# Fitting a nanobody to a Roadblock/LAMTOR2 domain

Covering a nonpolar patch on a protein is usually favorable, but stripping water from a charged group is costly unless a partner replaces it. This site, on a Roadblock/LAMTOR2 domain-containing protein from Endopterygota, poses both problems at once: its valines and leucines lie among aspartates and lysines. The binder is a nanobody (VHH). Every structure and outcome here is a computer prediction, not a measurement.

Target sequence: MTDDVKRFFHNIRKRVAGLNCIIITDRDGVPLMKVGDDKSLGMIMKPSFHTTFTMATEQSNKLGLGRNRNIISIYTGYQVVQMNKLPLLVTFIGTESCNIGHILALDQQIEMVLDEVKVAVTET

Starting nanobody: QVQLQESGGGLVQPGGSLRLSCAASGTPLSSPFVGWYRQAPGKERELVASIIGRRSIDYAESVEGRFTISRDNVKNTLYLQMNSLKPEDTAMYYCRDVYRNSWGQGTQVTVSS

Computed backbone of the complex, before any changes:
């Protein structure tokens, strides 16, 4: 039981090709947990990095297509996937060759693990 | 709304210890996502330690091995045991309940000769 959420994300980071780190934050970008090597990616520890996702999601929700579930940003040297698992945000940062499709395939497993955590500690 | 109140801060010499407490009123602090954060003057608020679920704990590298986060669900209290304190640990310390989006008002920790 100890560290089962951290272990779950640690295994994802190791299994997904090109994935450098995973950051779990609240809706305001305040960090709760990180997995992987983030020393060269100091920007991901800043709340402003994560709140940009929140702002983009809010604008995306105005397009009439329903609620945005993920934002994928592809840069020259990095790929970023940010998943809405409110009250948490889950951010994946990988190299340009990171297997984003693998990350997206884990969406439901991630949701199940986080939902199970909520139930396990909720009383009455 | 949940009201969080920190206590246990103060002035301490380098190498000393303090234990911070965070108590909740209104609703139990058995939240699945809780943590301690700190903010030094002129710096951004940073994560010190967190608990996700019952037992998944994360620490900032700068405090690992020296600080211990724990929770007493009977007393509805979140703790931060701080050992081997350094001047760099000087900051306002806040507890947070992420699930309810609540912050405490903070307690000052000053490590100085």
């Amino acid at each position: 039981m100890t560290d089962d959420v951290k272990r779950f994300f640690h295994n994802i980071r190791k299994r997904v090709a090109g994935l450098n780190c995973i950051i779990i934050t609240d809706r305001d970008g305040v960090p709760l947990m990180k997995v992987g090597d983030d020393k060269s990616l100091g920007m991901i520890m800043k709340p402003s990095f994560h709140t940009t996702f929140t702002m983009a999601t809010e604008q995306s929700n105005k397009l009439g297509l329903g609620r945005n579930r993920n934002i994928i940003s592809i840069y020259t040297g990095y790929q970023v996937v940010q998943m809405n698992k409110l009250p948490l945000l889950v951010t994946f940062i990988g190299t340009e060759s990171c297997n984003i499709g693998h990350i997206l395939a884990l969406d439901q497993q991630i949701e199940m693990v986080l939902d199970e955590v909520k139930v396990a500690v909720t009383e009455t | 709304q949940v009201q969080l109140q920190e206590s246990g801060g103060g002035l301490v010499q380098p190498g000393g210890s303090l234990r911070l407490s965070c108590a909740a009123s209104g609703t139990p602090l058995s939240s699945p996502f809780v943590g301690w954060y700190r903010q030094a003057p002129g710096k951004e608020r940073e994560l010190v330690a967190s608990i996700i679920g019952r037992r998944s704990i994360d620490y900032a590298e700068s405090v690992e091995g020296r600080f211990t986060i724990s929770r007493d669900n009977v007393k509805n209290t979140l703790y931060l045991q701080m050992n081997s304190l350094k001047p760099e640990d000087t900051a306002m310390y806040y507890c947070r309940d992420v699930y309810r989006n609540s912050w405490g008002q903070g307690t000052q920790v000053t490590v100085s000769s």

Numbering runs sequentially along each chain and follows no antibody scheme. All substitutions are in the binder, and each round is compared with the parent sequence, the best design up to that point.

At the outset, binder CDR1 rests on the target helix bearing V117, K118 and V121. CDR2 runs from the target's N-terminal region to strand residues L32 and M33, CDR3 reaches its D26 and P87, and the framework covers its V30 and P31.

## CDR2 and the target's N-terminal region

Round 1 combines L29Q in CDR1 with D58N in CDR2 and is predicted to boost binding. Binder D58 has a salt bridge to target K6 and a hydrogen bond to the K34 backbone; N58 loses both but still lies against target M33. Binder Q29 grazes target T122, where leucine had no stable partner. These contacts do not explain the gain, and neither substitution can be credited alone. Both enter the parent sequence.

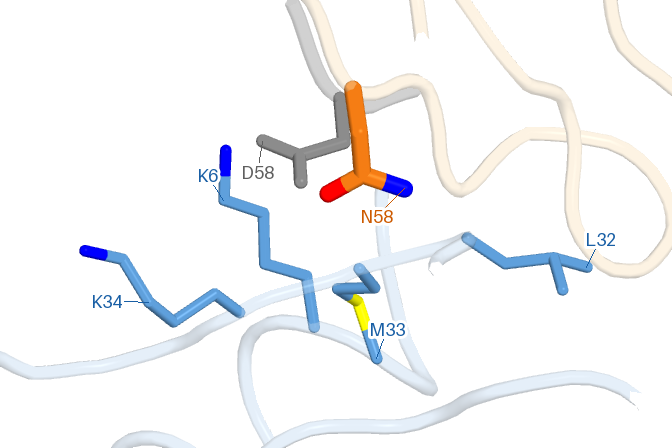
D58N near target K6, L32, M33 and K34, with the old side chain gray, the new one orange and target residues blue. Here and below, any dashes link polar atoms that lie close in one sampled model; the description keeps to bonds found in a majority of the models.

Round 2 makes F33I, I52Y, R54L and S56N, and the variant underperforms badly in silico, with no reliable placement on the target. In the parent sequence, binder F33 covers target P87, L88 and K118, while I52 sits against target V5, L32 and M33. Shrinking one nonpolar side chain and enlarging the other may spoil that fit.

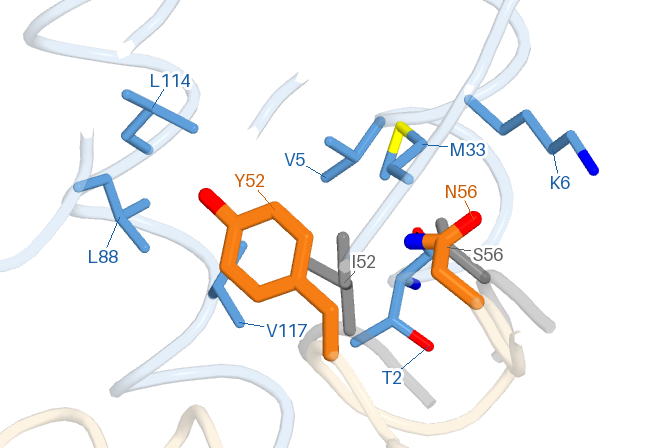
I52Y and S56N with target V5, K6, M33 and V117.

In round 3, I52F, R55Y, S56Y and N101T are strongly disfavored by the calculation, and the binding mode is again uncertain. Three aromatic rings enter CDR2, one replacing the small S56 that hydrogen-bonds to the backbone of target V5. Crowding is plausible, though the cause is not isolated.

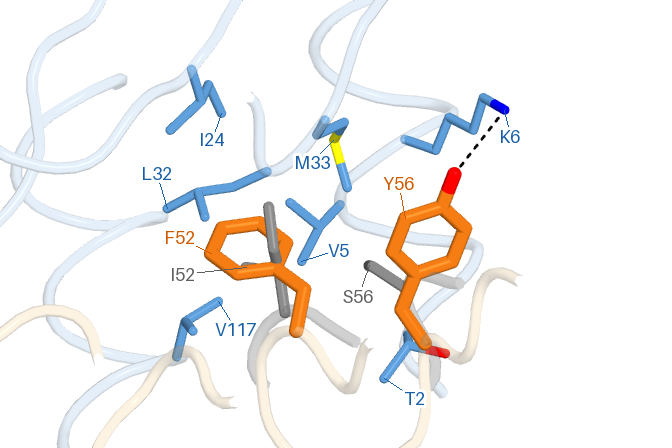
I52F and S56Y with target V5, I24, L32 and M33.

## CDR1 and the C-terminal helix

Round 4 tests P32L alone, which is predicted to diminish binding. The leucine meets target K118 and V121, just as proline does. Elsewhere, binder R96 gains a salt bridge to target D28, and Y99 trades target K118 for P87. The larger side chain may shift the binder without finding a new partner of its own.

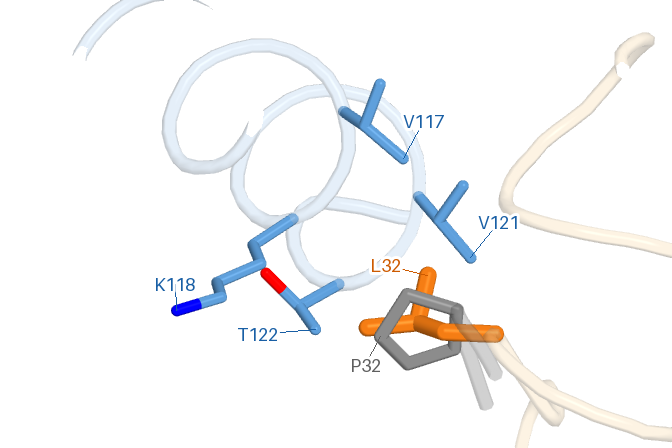
P32L beside target V117, K118, V121 and T122.

With P32F, N58W, V98Y and Y99S, round 5 is expected to give a much weaker binder, and no trustworthy complex emerges. Large rings replace compact residues at the target's helix, at its M33 and at its D26 and L32, while serine removes the ring that touched target K118. Any of these could be responsible.

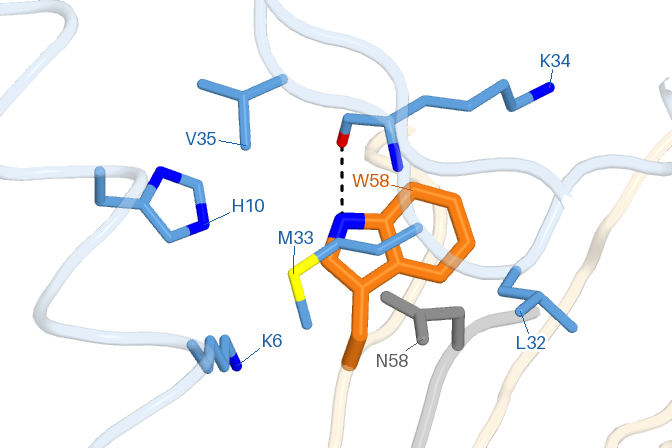
N58W near target K6, H10, M33 and K34.

## The tip and base of CDR2

Round 6 introduces R54L and I57Q, with essentially no change in predicted binding. Binder L54 leans on target A120 and V121 as arginine does, and position 57 only brushes target K6 in either form. A new salt bridge from binder R55 to target D3 brings no net benefit. Position 54 seems not to need its charge, but the parent sequence stays.

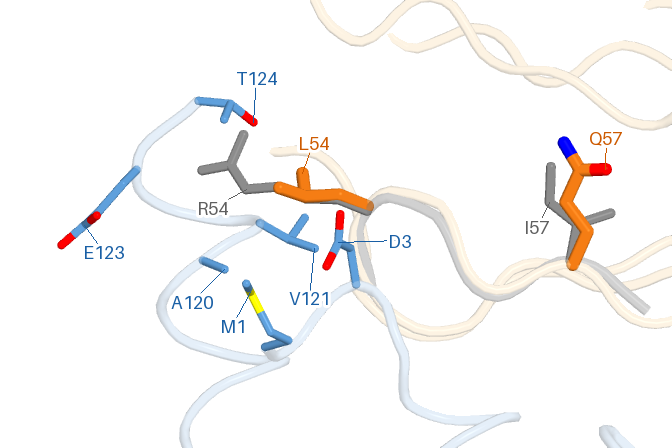
R54L and I57Q with target D3, A120, V121 and T124.

In round 7, S50T outperforms the parent sequence in silico. Like serine, threonine rests on target L32 and hydrogen-bonds to its backbone, and binder L47 now contacts target P31. The extra methyl group probably tightens the local packing while preserving the hydrogen bond. T50 is carried forward.

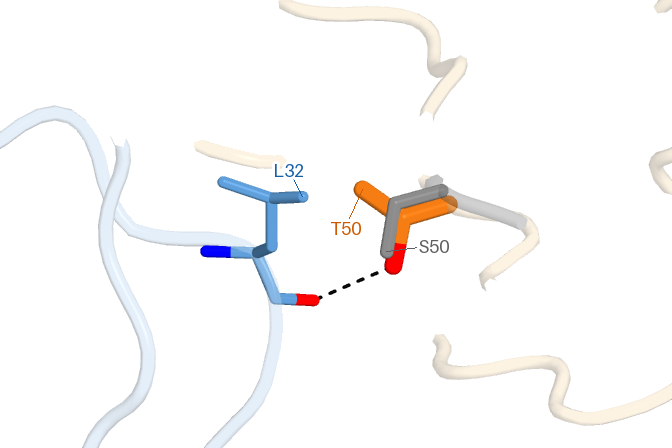
S50T against target L32.

## The central strand and its flanks

Round 8 reverses the first substitutions with Q29L and N58D and adds P32L and V98I; the calculation heavily disfavors the set and cannot dock it convincingly. In the parent sequence, binder N58 now hydrogen-bonds to target K6, and V98 nestles among target D26, L32 and P87. P32L is already disfavored alone, so this result says little about V98I.

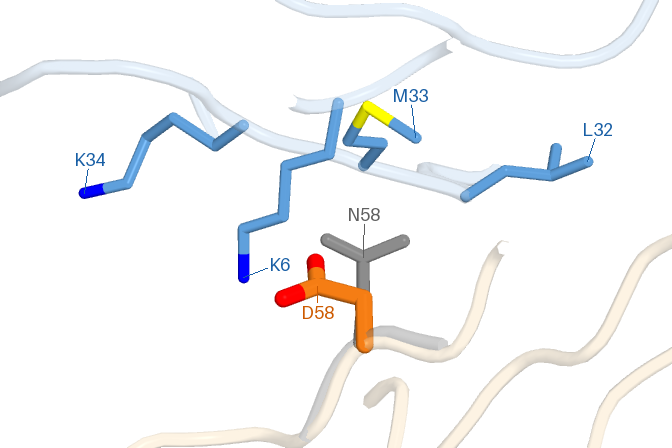
N58D, with the variant overlaid on the earlier design's pose, near target K6, L32, M33 and K34.

Round 9 brings P32A, R54I, S56T and Y99L, and is expected to yield a stronger binder. Binder A32 touches target K118 and V121. I54 lies on target A120 and V121, whereas arginine in this parent sequence lies against D3. T56 keeps serine's hydrogen bonds to the target's D3 and V5 backbone and adds packing on V5. L99 settles on target P87 and K118, which tyrosine now only skims, and N58 gains a hydrogen bond to the target's L32 backbone.

Compact aliphatic groups appear to suit these surfaces, including the hydrocarbon stem of the lysine. The credit belongs to the set, and all four join the parent sequence.

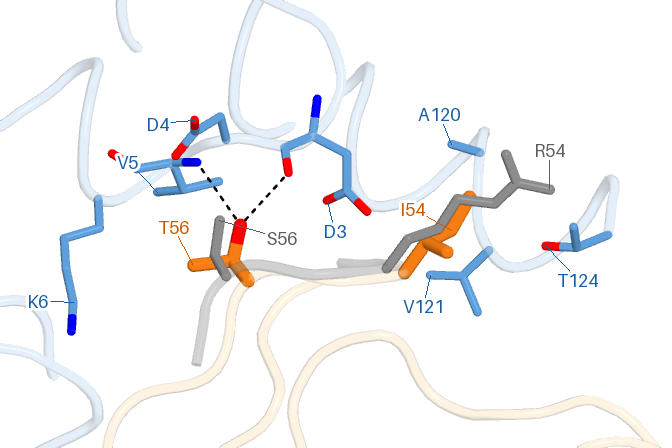
S56T and R54I with target D3, V5, A120 and V121.

Round 10, with A32L, I54R, T56S and L99D, is predicted to diminish binding sharply. The leucine at binder position 32 finds no new partner, and R54 hardly reaches target A120. S56 still hydrogen-bonds to the target's N-terminal region, but D99 has no lasting contact, despite the nearby target K118. Binder F33 and V98 also lose target L32 and P87, respectively. Lost nonpolar coverage is a likely cause.

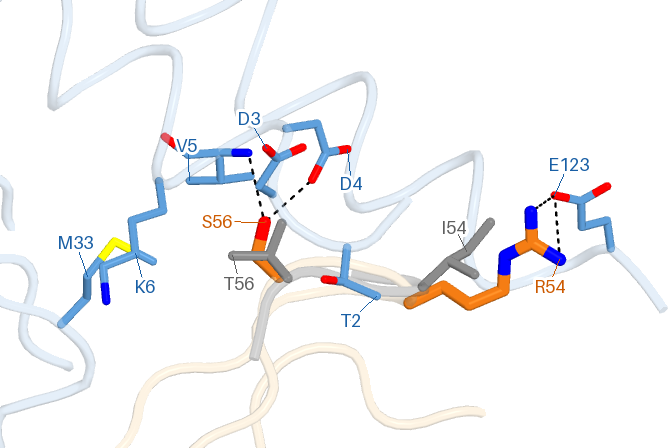
T56S and I54R with target D3, D4, V5 and E123.

Round 11 restores starting residues through T50S, I54R, T56S and N58D, and falls far short of the parent sequence in silico. Polar contacts persist: binder S50, R54 and S56 all hydrogen-bond to target backbone, and D58 regains the salt bridge to target K6. However, position 54 stops packing on target A120 and V121, V98 leaves target P87, and binder E44 loses its salt bridge to target K46. The polar gains apparently cannot pay for these losses and the removal of two threonine methyl groups.

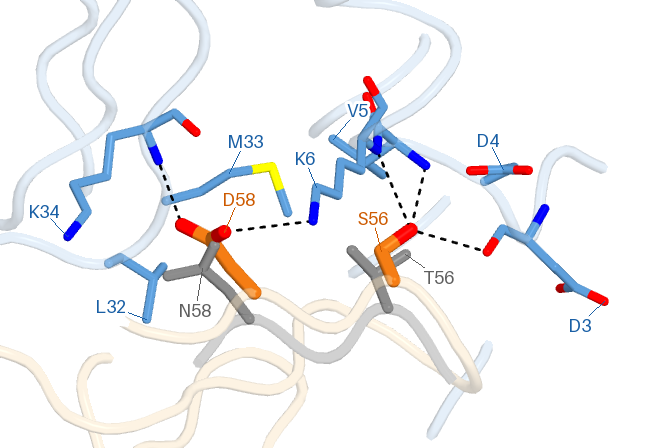
T56S and N58D with target V5, K6, M33 and K34.

## Between the N-terminal region and the C-terminal helix

In round 12, I52Y and T56D are expected to make a far weaker binder, whose position on the target is unresolved. Tyrosine may be too large for the space binder I52 fills among target V5, L32 and M33. Aspartate puts a negative charge near target D3 and D4, where T56 bonds to the backbone. Either could do the damage.

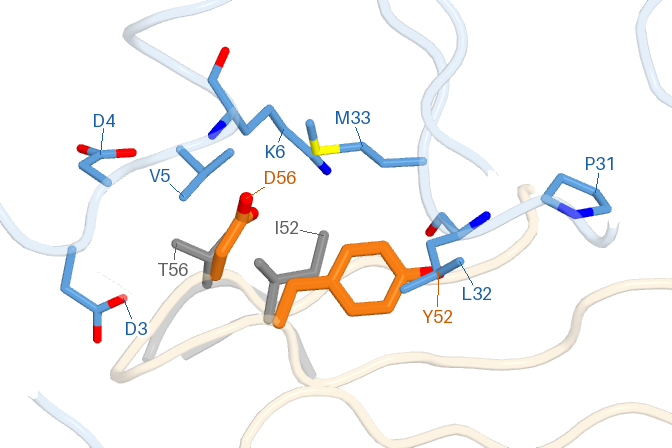
I52Y and T56D, with the variant overlaid on the earlier design's pose, near target D3, D4, V5 and M33.

The single substitution of round 13, G53T, is strongly disfavored by the calculation. Glycine scarcely touches target V117 and V121, while threonine packs against V117. Binder T56 and L99 gain contacts too, but F33 loses target L32 and P87, and E44 loses its salt bridge to target K46. Glycine may allow a close approach, or a loop shape, that a branched side chain prevents.

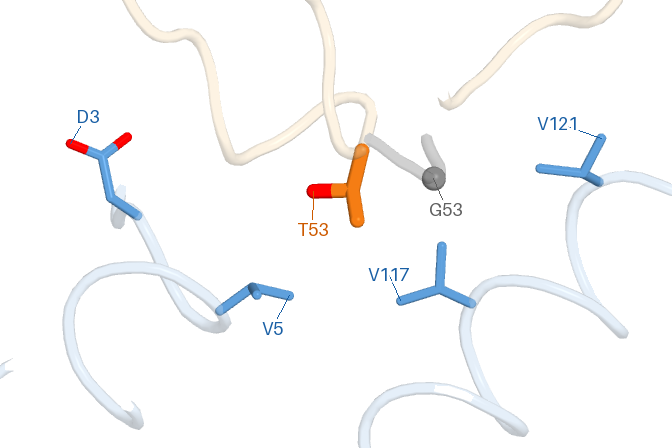
G53T among target D3, V5, V117 and V121.

Round 14 tries A32Q, which underperforms in silico. Glutamine keeps alanine's contact with target V121 but loses K118, and its amide finds no hydrogen-bond partner on the target. Together with P32L, this suggests that binder position 32 suits a small residue.

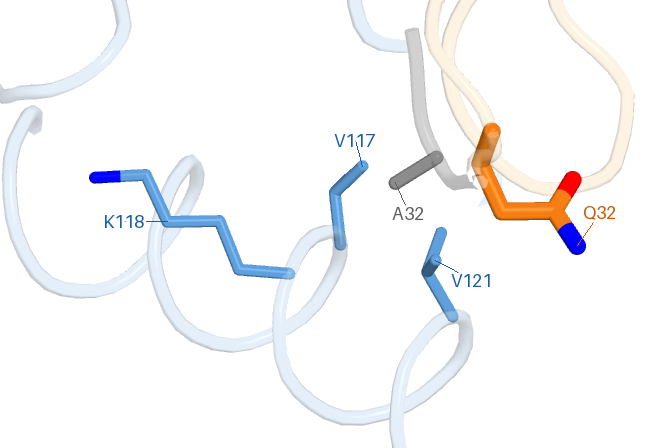
A32Q beside target V117, K118 and V121.

For T56W in round 15, the prediction is a large drop in binding, with no dependable binding mode. Binder T56 sits on target V5, close enough to hydrogen-bond to the backbone there and at D3. Tryptophan lacks the hydroxyl and is probably too bulky for so close an approach.

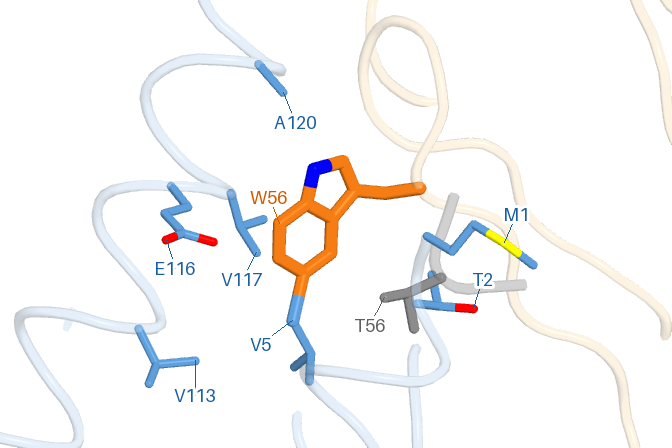
T56W with target M1, T2, V5 and V117.

Round 16 pairs A32M with I54W and is expected to give a weaker binder. Methionine trades target K118 for V117 while keeping V121. Tryptophan only grazes target D3 and A120, giving up isoleucine's packing on A120 and V121, and binder F33 loses target L32. Extra hydrophobic bulk seems not to translate into a better fit along this helix.

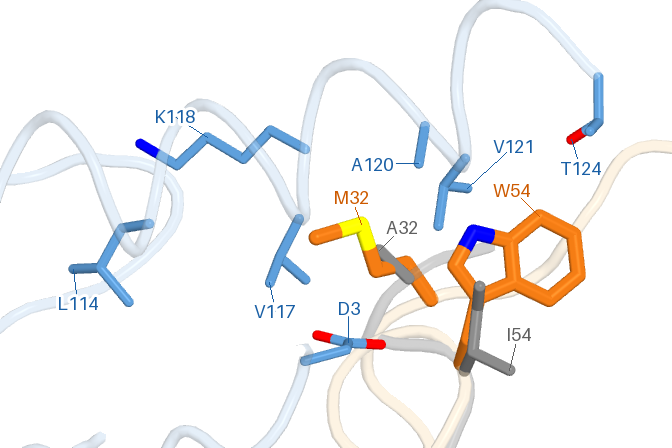
I54W and A32M with target D3, V117, A120 and V121.

## The acidic residues and the neighboring loops

In round 17, R55H and R96H underperform by a wide margin in silico, leaving the complex poorly defined. Binder R55 has only a glancing contact with target D3, but R96 in CDR3 forms salt bridges to target D26 and D28. Histidine is shorter and mostly neutral, so R96H is the likelier culprit, although it is not tested alone.

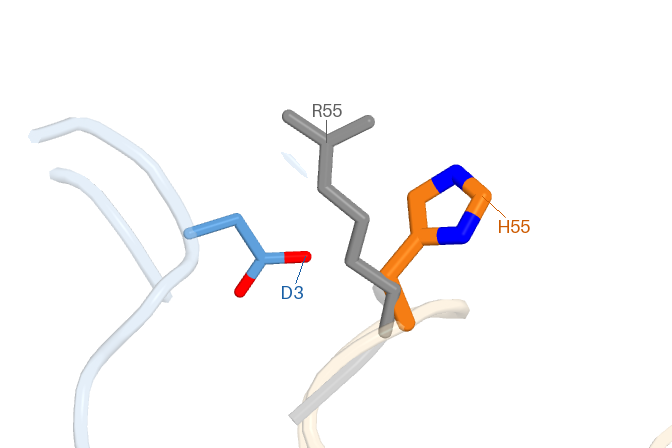
R55H, with the variant overlaid on the earlier design's pose, near target D3.

Round 18 makes S30D and G53P, which are predicted to diminish binding severely; the model finds no convincing arrangement. Binder S30 lies at the edge of target V121, where a charge has little to gain. Proline restricts the backbone at position 53, so the result agrees with the earlier case for glycine, though S30D may contribute.

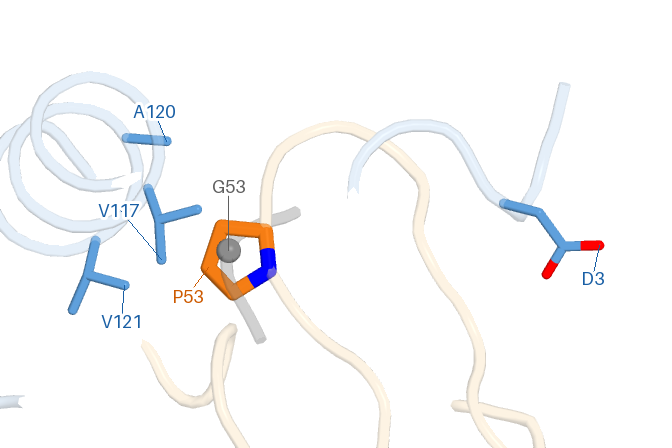
G53P with target D3, V117, A120 and V121.

Round 19 combines I54H, T56W, N58Q and V98W, and is strongly disfavored by the calculation, without a credible docked structure. T56W alone has a similar effect. The other substitutions alter side chains that meet the target's helix, its K6 and its central strand, but their separate effects cannot be read here.

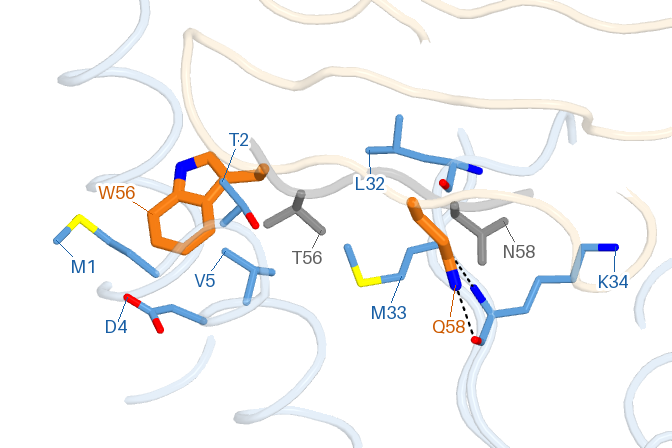
T56W and N58Q with target V5, L32, M33 and K34.

## What this target wants from a binder

The best design is the one from round 9, carrying L29Q, P32A, S50T, R54I, S56T, D58N and Y99L. It far outperforms the starting nanobody in silico, and its interface is predicted with confidence.

Final nanobody: QVQLQESGGGLVQPGGSLRLSCAASGTPQSSAFVGWYRQAPGKERELVATIIGIRTINYAESVEGRFTISRDNVKNTLYLQMNSLKPEDTAMYYCRDVLRNSWGQGTQVTVSS

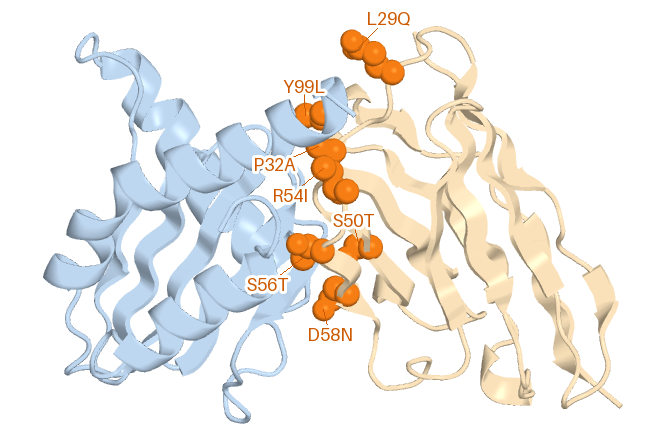
The whole final complex, with the target pale blue, the binder pale orange and side chains that differ from the start as orange spheres.

The predictions favor close nonpolar packing around target L32, supplied by binder F33, L47, T50, I52 and V98, with Y37 and W103 covering target V30. Along the target's C-terminal helix they favor a small residue at binder position 32, glycine at 53 and medium aliphatic side chains at 54 and 99.

Where the binder meets target backbone, the favored residues are compact and polar: T50, T56 and N58 each combine hydrogen bonding with packing. Charge is retained where binder R96 faces target D26 and D28 and where E44 faces target K46. The evidence is clearest for positions 32, 50, 53 and 56, where single substitutions are tested; the other preferences rest on combined changes or modelled contacts.

The calculations argue against larger side chains at 32, replacing G53 and tryptophan at 56. Less directly, they disfavor aromatic rings at 52, aspartate at 99 and the loss of R96. At this site, a new salt bridge or a larger hydrophobic group is not enough to improve predicted binding, and the favored design fills the available space while keeping the neighboring contacts in place.